# A minibinder against acylphosphatase

Acylphosphatase is a small enzyme that hydrolyses acyl phosphates. The site considered here spanned the faces of two helices, the N-terminal segment and the edge of a neighbouring sheet. The binder was a 94-residue miniprotein with five strands.

Target sequence: MRDEGTRRVRVLVSGQVQGVFFRATCAHEAEDAGVSGWVRNRSDGRVEAVFEGRPPAVAHMVAWMRHGPPEARVDAVAVSEEPAVEEPAAEAAPGGRSPSRPGTRAASEPAAGAHGFVVLR

Starting binder: SEYNIYIALIKIKGRPLLVLYVRHEGKSHEFETTPNIDLENFGEEEKKKVLKEVKRLLKEKLGIDASSLTLEDLKMVRRVKSGKIILFELTLIQ

Computed backbone of the complex, before any changes:
Amino acid sequence: MRDEGTRRVRVLVSGQVQGVFFRATCAHEAEDAGVSGWVRNRSDGRVEAVFEGRPPAVAHMVAWMRHGPPEARVDAVAVSEEPAVEEPAAEAAPGGRSPSRPGTRAASEPAAGAHGFVVLR
Amino acid sequence: SEYNIYIALIKIKGRPLLVLYVRHEGKSHEFETTPNIDLENFGEEEKKKVLKEVKRLLKEKLGIDASSLTLEDLKMVRRVKSGKIILFELTLIQ
């Protein structure tokens, strides 16, 4: 298994983590670190995120998630390594857009990668 | 064999944190420490402190002797203007 330039993780955070600006602050950190992926609130009260990018940038996000924004209290963090799905940037045609690659991700998850970082509901 | 070593220096709640992430033969390890490093005025003295701390963690936590590493091996791959985030990568071949 070779993912030398890309690391992907899924992170589940438990505690007093919803209603404390977790998602917005997470997105700011991800943009600063140059990490792609997404973050959402789960119905079970946890915050869930996927981070993909250069391994040290992803390590930064994992460490950040263990602490959270000032208003949060993080009680537990579960981290799962996943196979990287990001591909090398295609040389874009002027004015054109590449279509998404359907069917390579869970049906309900947004695409991670070159699309940057997305806050989900 | 080859070790891919990744370092994140970040400021969390006003304090510097060093995160060491190591990959070797499909296995990974992650450690944190709280170094006395000024991320906002990050210069060569701070970079020396980072290297020293990385060597200490590799030896103490993984038994890896990284005495051959130099400052040139510590490749900075990202630094934000606020000084909140500095990322390094390196490869150690044993």

Nothing was measured in a laboratory: every structure was modelled and every effect judged by computation. Each variant was built from the current lead, the best design so far, and compared with it. Mutated residues always belong to the binder, and the residues they contact to the target.

## The binder's sheet and its edges

The first variant was p.Ile7Met + p.Arg78Val. Ile7, on strand 1, only grazed target Pro56, while Arg78, on strand 4, lay against Ala33 and hydrogen-bonded to the backbone of Glu31, Asp32 and Ala33. The predicted grip on the target loosened, and no reliable pose emerged. Arginine suits the exposed carbonyls at a helix end, which valine cannot hydrogen-bond to, although the methionine may also have contributed.

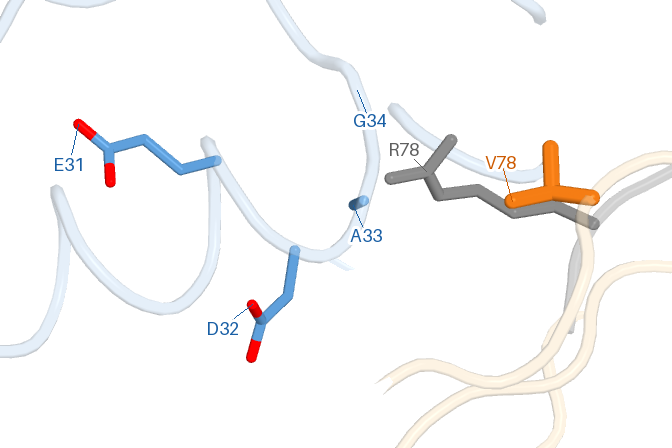
Close-up of p.Arg78Val by target Glu31 to Gly34, with the old side chain gray, the new one orange and target residues blue. Only one of the repeated predictions is pictured each time, with dashes for its possible hydrogen bonds; the text counts only contacts that most of the models share.

Next came p.Tyr6Asp + p.Tyr21Leu + p.Glu30Ile + p.Ile85Leu. Tyr6 covered target Pro55 and Pro56 and hydrogen-bonded to the Glu4 backbone; Tyr21 met Pro55 and hydrogen-bonded to Arg7. Glu30 skimmed Arg7, Ala59 and Val62, and Ile85 rested on Asp32, Ala33 and His60. The variant was flagged as probably looser than the current lead and could not be placed with confidence. Aromatic rings pair well with prolines, so losing both tyrosines was a plausible cause.

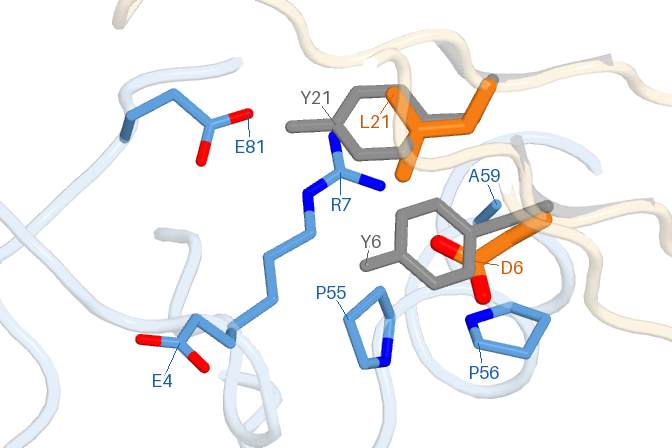
The mutations p.Tyr21Leu and p.Tyr6Asp, laid onto the earlier pose near target Glu4, Arg7, Pro55 and Pro56.

The mutation p.Gln94Asn shortened the binder's last residue, which had no lasting target contact. The modelled bond with the target was about as strong as in the current lead, which was kept. Asparagine likewise stayed clear of the target.

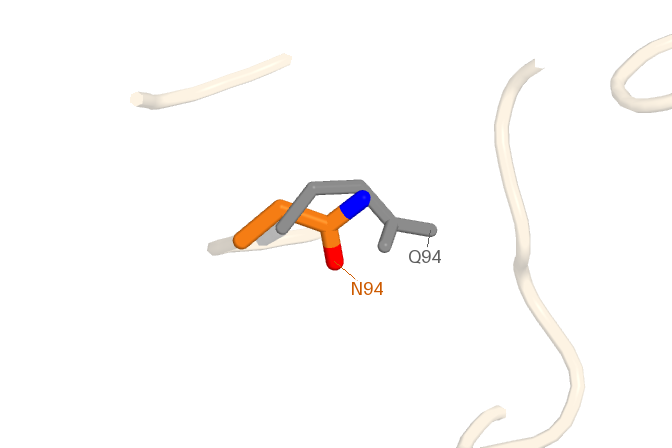
Close-up of p.Gln94Asn, with no target residue near enough to draw.

In p.Glu30Lys + p.Glu32Val + p.Phe88Tyr + p.Glu89Leu, three lightly engaged residues changed: Glu30 near target Arg7, Glu32 near Ala63, Arg66 and His67, and Phe88 near Pro56. The fourth, Glu89, touched Pro56 and formed a salt bridge with Arg54. Binding was predicted to be poorer, and the pose became uncertain. Removing acids from beside the target's arginines may have been responsible.

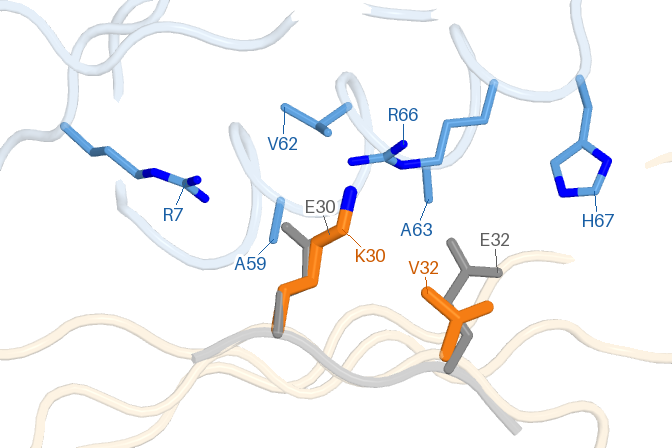
The mutations p.Glu30Lys and p.Glu32Val, laid onto the earlier pose near target Arg7, Ala63, Arg66 and His67.

The variant p.Ala8Ile + p.Tyr21Asp + p.Arg23Ile + p.Arg78Tyr again replaced binder Tyr21 and Arg78. It also changed Ala8, which sat against target His60, and Arg23, which brushed Asp3 and Glu81. It likely ranked below the current lead as a binder and had no dependable pose. Crowding at position 8 or lost contacts at 21 and 78 could each have mattered.

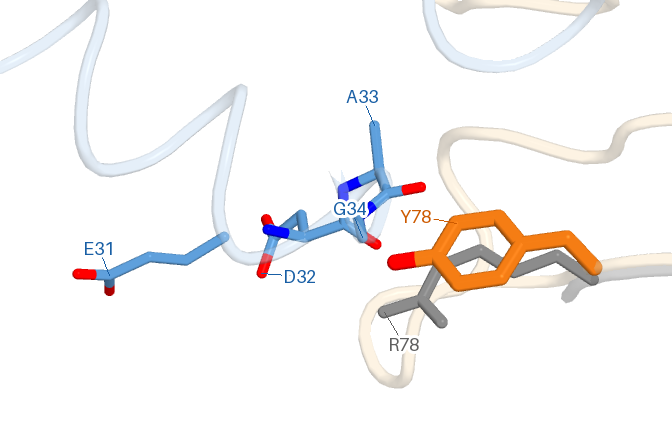
The mutation p.Arg78Tyr, laid onto the earlier pose beside target Glu31 to Gly34.

The combination p.Tyr21Met + p.Arg23Val + p.Glu32Tyr + p.Arg78Met revisited binder residues facing the target's N-terminal segment and helix ends. With these in place, predicted binding was weaker than for the current lead, again without a settled pose, so the starting design remained the lead. Methionine offers length but neither a ring nor arginine's hydrogen-bond donors, though no single loss could be blamed.

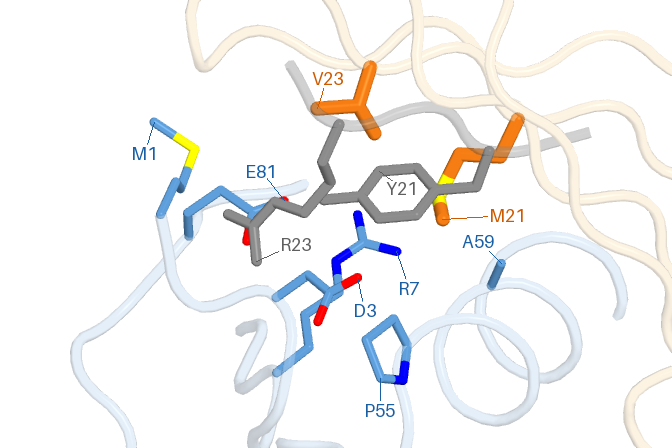
Close-up of p.Tyr21Met and p.Arg23Val near target Asp3, Arg7, Pro55 and Glu81.

## The loop facing target Asp32

The mutation p.Val80Ser changed a loop residue that leaned on target Asp32. The predicted grip tightened, and this variant became the current lead. Ser80 kept the contact, while binder Ser82 gained a hydrogen bond to Asp32. Farther away, binder Ile12 reached Ala63 and Arg23 bonded to the Thr6 backbone. A small polar residue probably suited the carboxylate better than valine and let the loop settle around it.

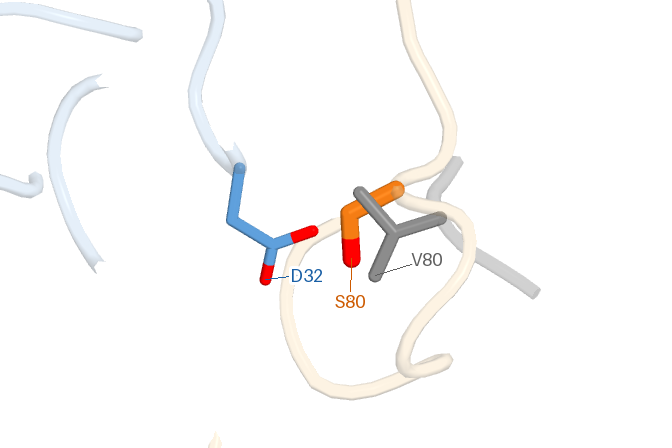
Close-up of p.Val80Ser beside target Asp32.

In p.Leu17Ile + p.Ser82Lys, Leu17 on strand 2 had only glanced off target Ala63, whereas Ser82 supplied the new hydrogen bond to Asp32. The variant was flagged as probably far looser than the current lead, and no credible pose was found. Despite its complementary charge, lysine may have been too long to replace a short hydroxyl, although the isoleucine was not tested separately.

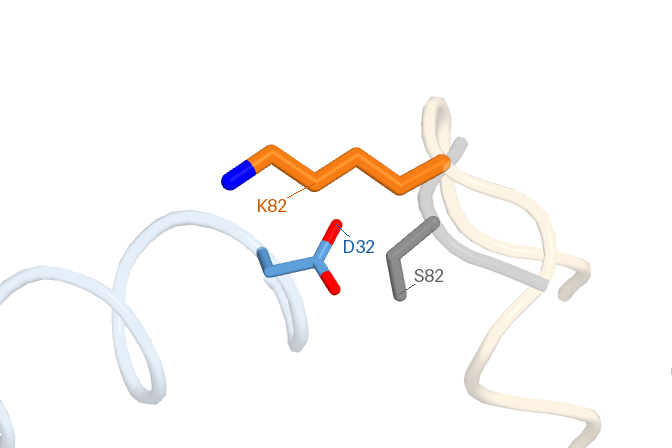
Close-up of p.Ser82Lys beside target Asp32.

## The helical face and its surroundings

The mutation p.Leu87Glu replaced a strand 5 leucine lying on target Pro56 and Ala57. The modelled bond with the target was much stronger than in the current lead, and the mutation was carried forward. Glu87 stayed against Pro56 and formed a salt bridge with Arg54, apparently serving both the nonpolar patch and the charge at its border. Binder Val19 and Glu30 gained contacts with Ala63 and Ala59 respectively, while Ala8, Ile12 and Arg23 lost some of theirs.

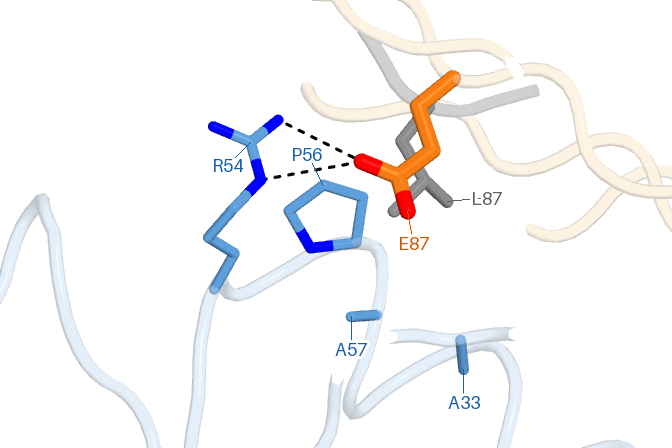
Close-up of p.Leu87Glu among target Ala33, Arg54, Pro56 and Ala57.

The pair p.Ile10Pro + p.Ile85Thr altered isoleucines that both lay against target His60, with Ile85 also touching Asp32 and Ala33. Binding was predicted to be better, and both mutations joined the lead. Pro10 and Thr85 still met His60, binder Ala8 and Ile12 regained His60 and Ala63 respectively, and Lys13 reached His67. Proline is usually awkward in a strand, but less bulk around His60 may have let the sheet sit closer.

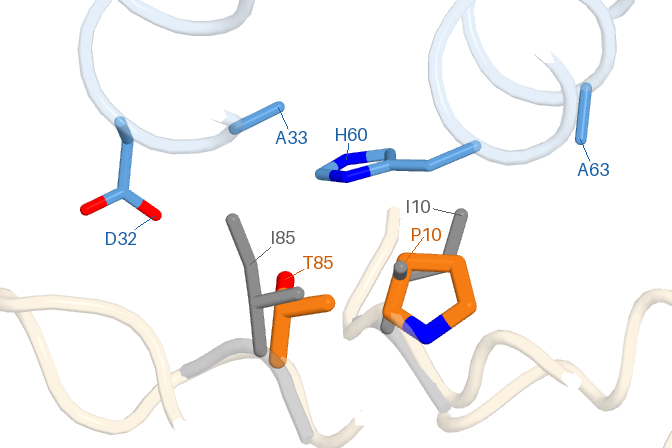
Close-up of p.Ile85Thr and p.Ile10Pro near target Asp32, Ala33, His60 and Ala63.

The variant p.Tyr21Glu + p.Glu32Ile + p.Arg78Gln + p.Ser82Asn changed widely spaced positions. Tyr21 lay on target Arg7 and Pro55, and Glu32 now hydrogen-bonded to His67. Arg78 held the backbone of Asp32 and Ala33, close to the like-charged Arg54, and Ser82 bonded to Asp32. The variant likely ranked far below the current lead. It adopted a different pose, with Glu21 and Gln78 disengaged, Ile32 on target Ala24 and Asn82 bonded to Glu71. Together, the old residues had probably fixed the binder's orientation.

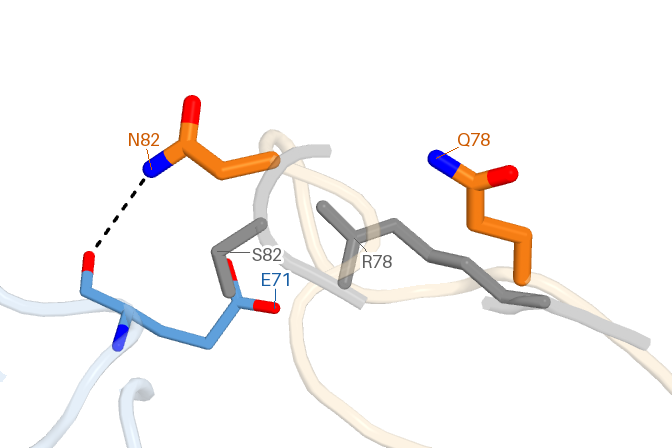
The mutations p.Arg78Gln and p.Ser82Asn near target Glu71, with the earlier binder laid onto the variant's pose.

The mutation p.Lys52Glu reversed a charge on the binder's helix, at a position with no persistent target contact. Predicted binding was about the same as for the current lead, and the change was not kept. Glu52 also stayed out of the interface; binder Glu30 picked up target Val62 without evident benefit.

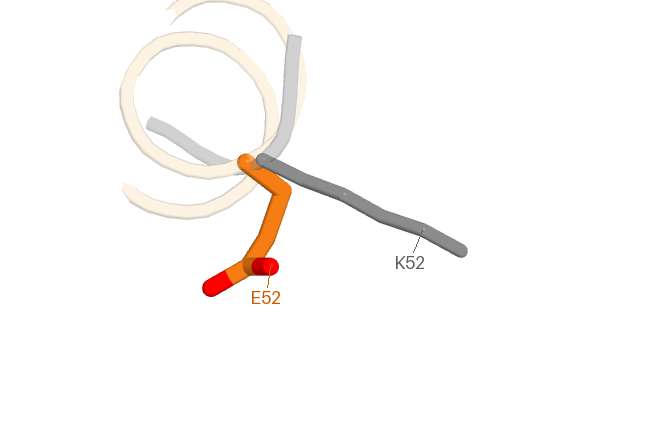
Close-up of p.Lys52Glu, with no target residue within drawing range.

In p.Glu2Lys + p.Pro35Ile + p.Lys84Arg + p.Thr85Ser, Glu2 and Pro35 had made no regular contact. Lys84 had hovered near target Glu29 and Asp32, and Thr85 had rested on His60. The predicted grip tightened, and all four mutations were carried forward. Arg84 formed salt bridges with Glu29 and Asp32, Ser85 lightly touched Asp32 and His60, Lys2 grazed Glu4, and Ile35 remained free. A guanidinium spanning neighbouring acids was the most plausible explanation, although no variant isolated it.

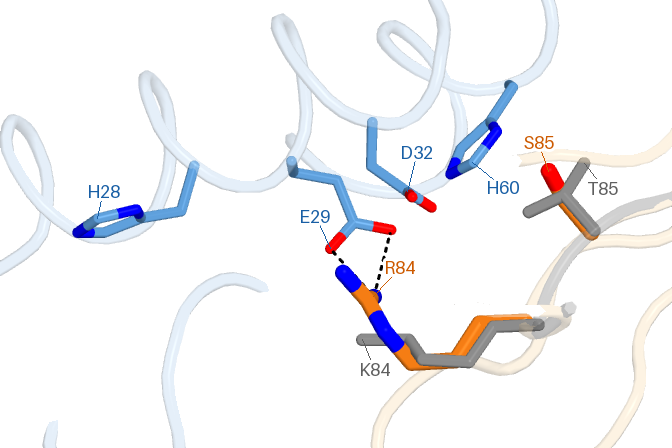
Close-up of p.Lys84Arg and p.Thr85Ser near target His28, Glu29, Asp32 and His60.

## The centre and rim of the interface

The pair p.Ile12Thr + p.Val19Tyr changed Ile12, which nestled against target Ala63, Trp64 and His67, and Val19, which sat on Ala59. The variant was flagged as probably much looser than the current lead and yielded no trustworthy pose. Threonine may have weakened a nonpolar patch, or tyrosine may have been too large to fit over Ala59.

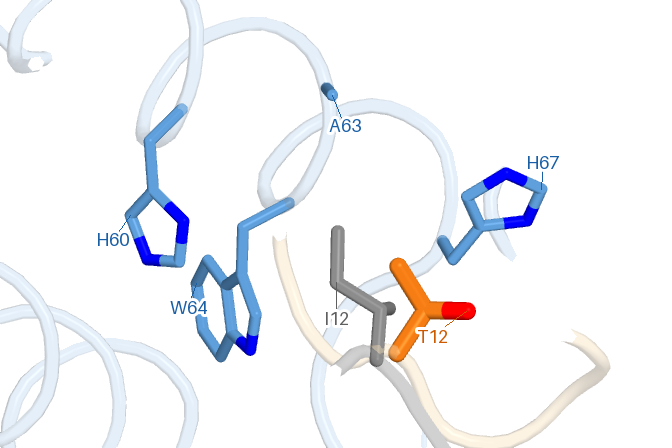
Close-up of p.Ile12Thr near target His60, Ala63, Trp64 and His67.

In p.Ala8Leu + p.Ser28Val, Ala8 had fitted against target Pro56 and His60, and Ser28 had skimmed Glu81. The modelled bond with the target was far weaker than in the current lead. Leu8 added a contact with Ala59 and Val28 left the target, while binder Tyr6 lost Glu4 and Pro55, and Val19 lost Ala59. The leucine probably propped the surfaces apart, gaining a contact at its neighbours' expense.

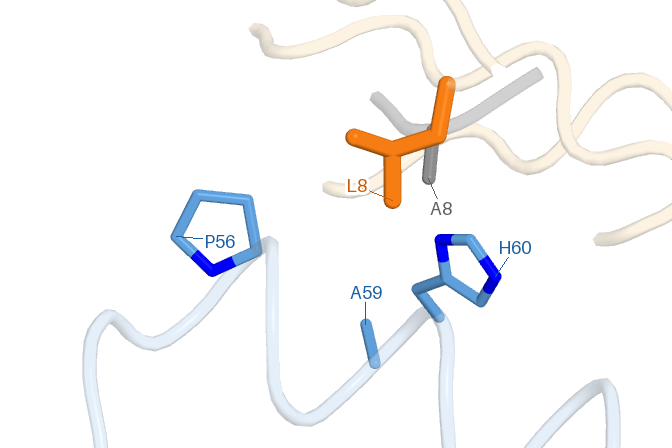
Close-up of p.Ala8Leu against target Pro56, Ala59 and His60.

The mutation p.Tyr21Phe removed the hydroxyl from the ring lying on target Arg7 and Pro55. Binding was predicted to be comparable, and the lead kept its tyrosine. Phe21 preserved these contacts, although binder Arg23 and Arg78 eased away from Glu4 and Ala33 respectively. The ring therefore seemed to matter more than the hydroxyl.

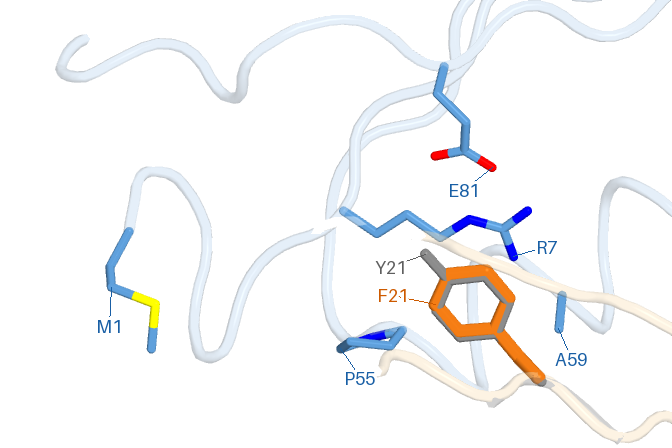
Close-up of p.Tyr21Phe near target Arg7, Pro55, Ala59 and Glu81.

In p.Asn4Ser + p.Lys13Asn + p.Ser28Lys + p.Glu87Trp, Asn4 had hydrogen-bonded to target Glu4 and Lys13 to the His67 backbone. Ser28 had brushed Glu81, and Glu87 had paired with Arg54. The variant likely ranked alongside the current lead and was not adopted. Ser4 only grazed Glu4, Asn13 shifted to Gly68 and Pro70, and Lys28 formed a salt bridge with Glu81. Trp87 spread over Ala33, Pro56, Ala57 and His60, while binder Glu89 took over Arg54. Binder Lys81 gained hydrogen bonds to Asp32 as Arg78 lost its own, and Ala8 left Pro56. Gains and losses apparently cancelled.

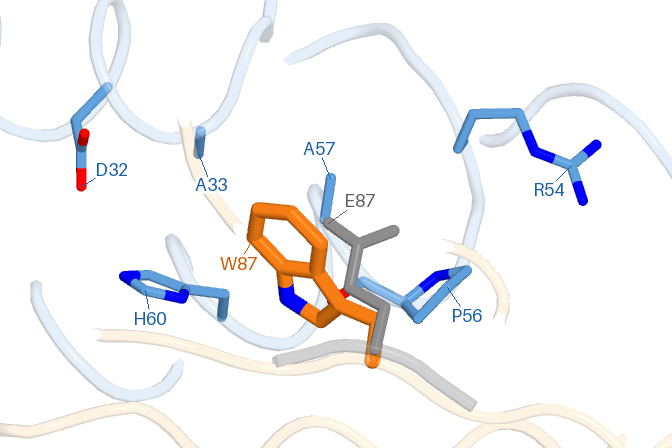
Close-up of p.Glu87Trp near target Ala33, Arg54, Pro56, Ala57 and His60.

## What the target asks of a binder

The best design differed from the start by p.Glu2Lys + p.Ile10Pro + p.Pro35Ile + p.Val80Ser + p.Lys84Arg + p.Ile85Ser + p.Leu87Glu. It was predicted to bind far better, with a confidently modelled interface.

Final binder: SKYNIYIALPKIKGRPLLVLYVRHEGKSHEFETTINIDLENFGEEEKKKVLKEVKRLLKEKLGIDASSLTLEDLKMVRRSKSGRSIEFELTLIQ

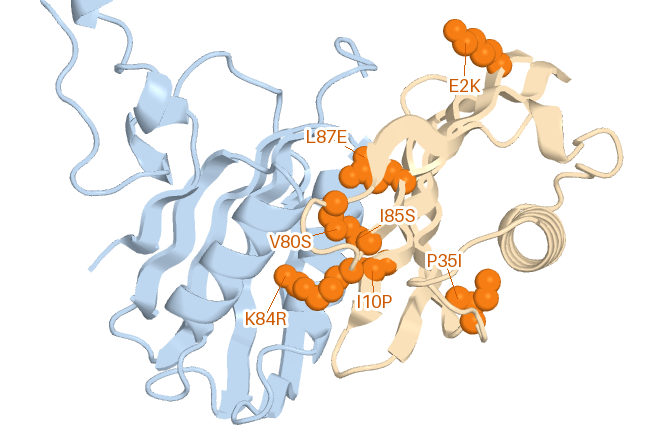
The final complex, with the target pale blue, the binder pale orange and side chains that differ from the start as orange spheres.

The predictions favored a close-fitting centre with matched polar groups around it. The clearest single gains came from binder Glu87, paired with target Arg54, and Ser80, beside target Asp32. Binder Ser82, Arg84 and Arg78 completed the network around that acidic helix end, although their support came from combined mutations.

Across the other target helix, the models favored small residues at binder positions 8, 10 and 85 around His60, with compact hydrophobic ones at 12 and 19. Rings at binder positions 6 and 21 covered the target's Pro55 and Pro56 patch, and phenylalanine served as well as tyrosine at 21. Binder Glu30 and Glu32 met target Arg7 and His67.

The changes to avoid, judging from combined mutations, were added bulk at binder positions 8 and 19, loss of the rings, and replacement of Ile12, Arg78 or Ser82. Substitutions at the remote positions 52 and 94 offered no predicted gain.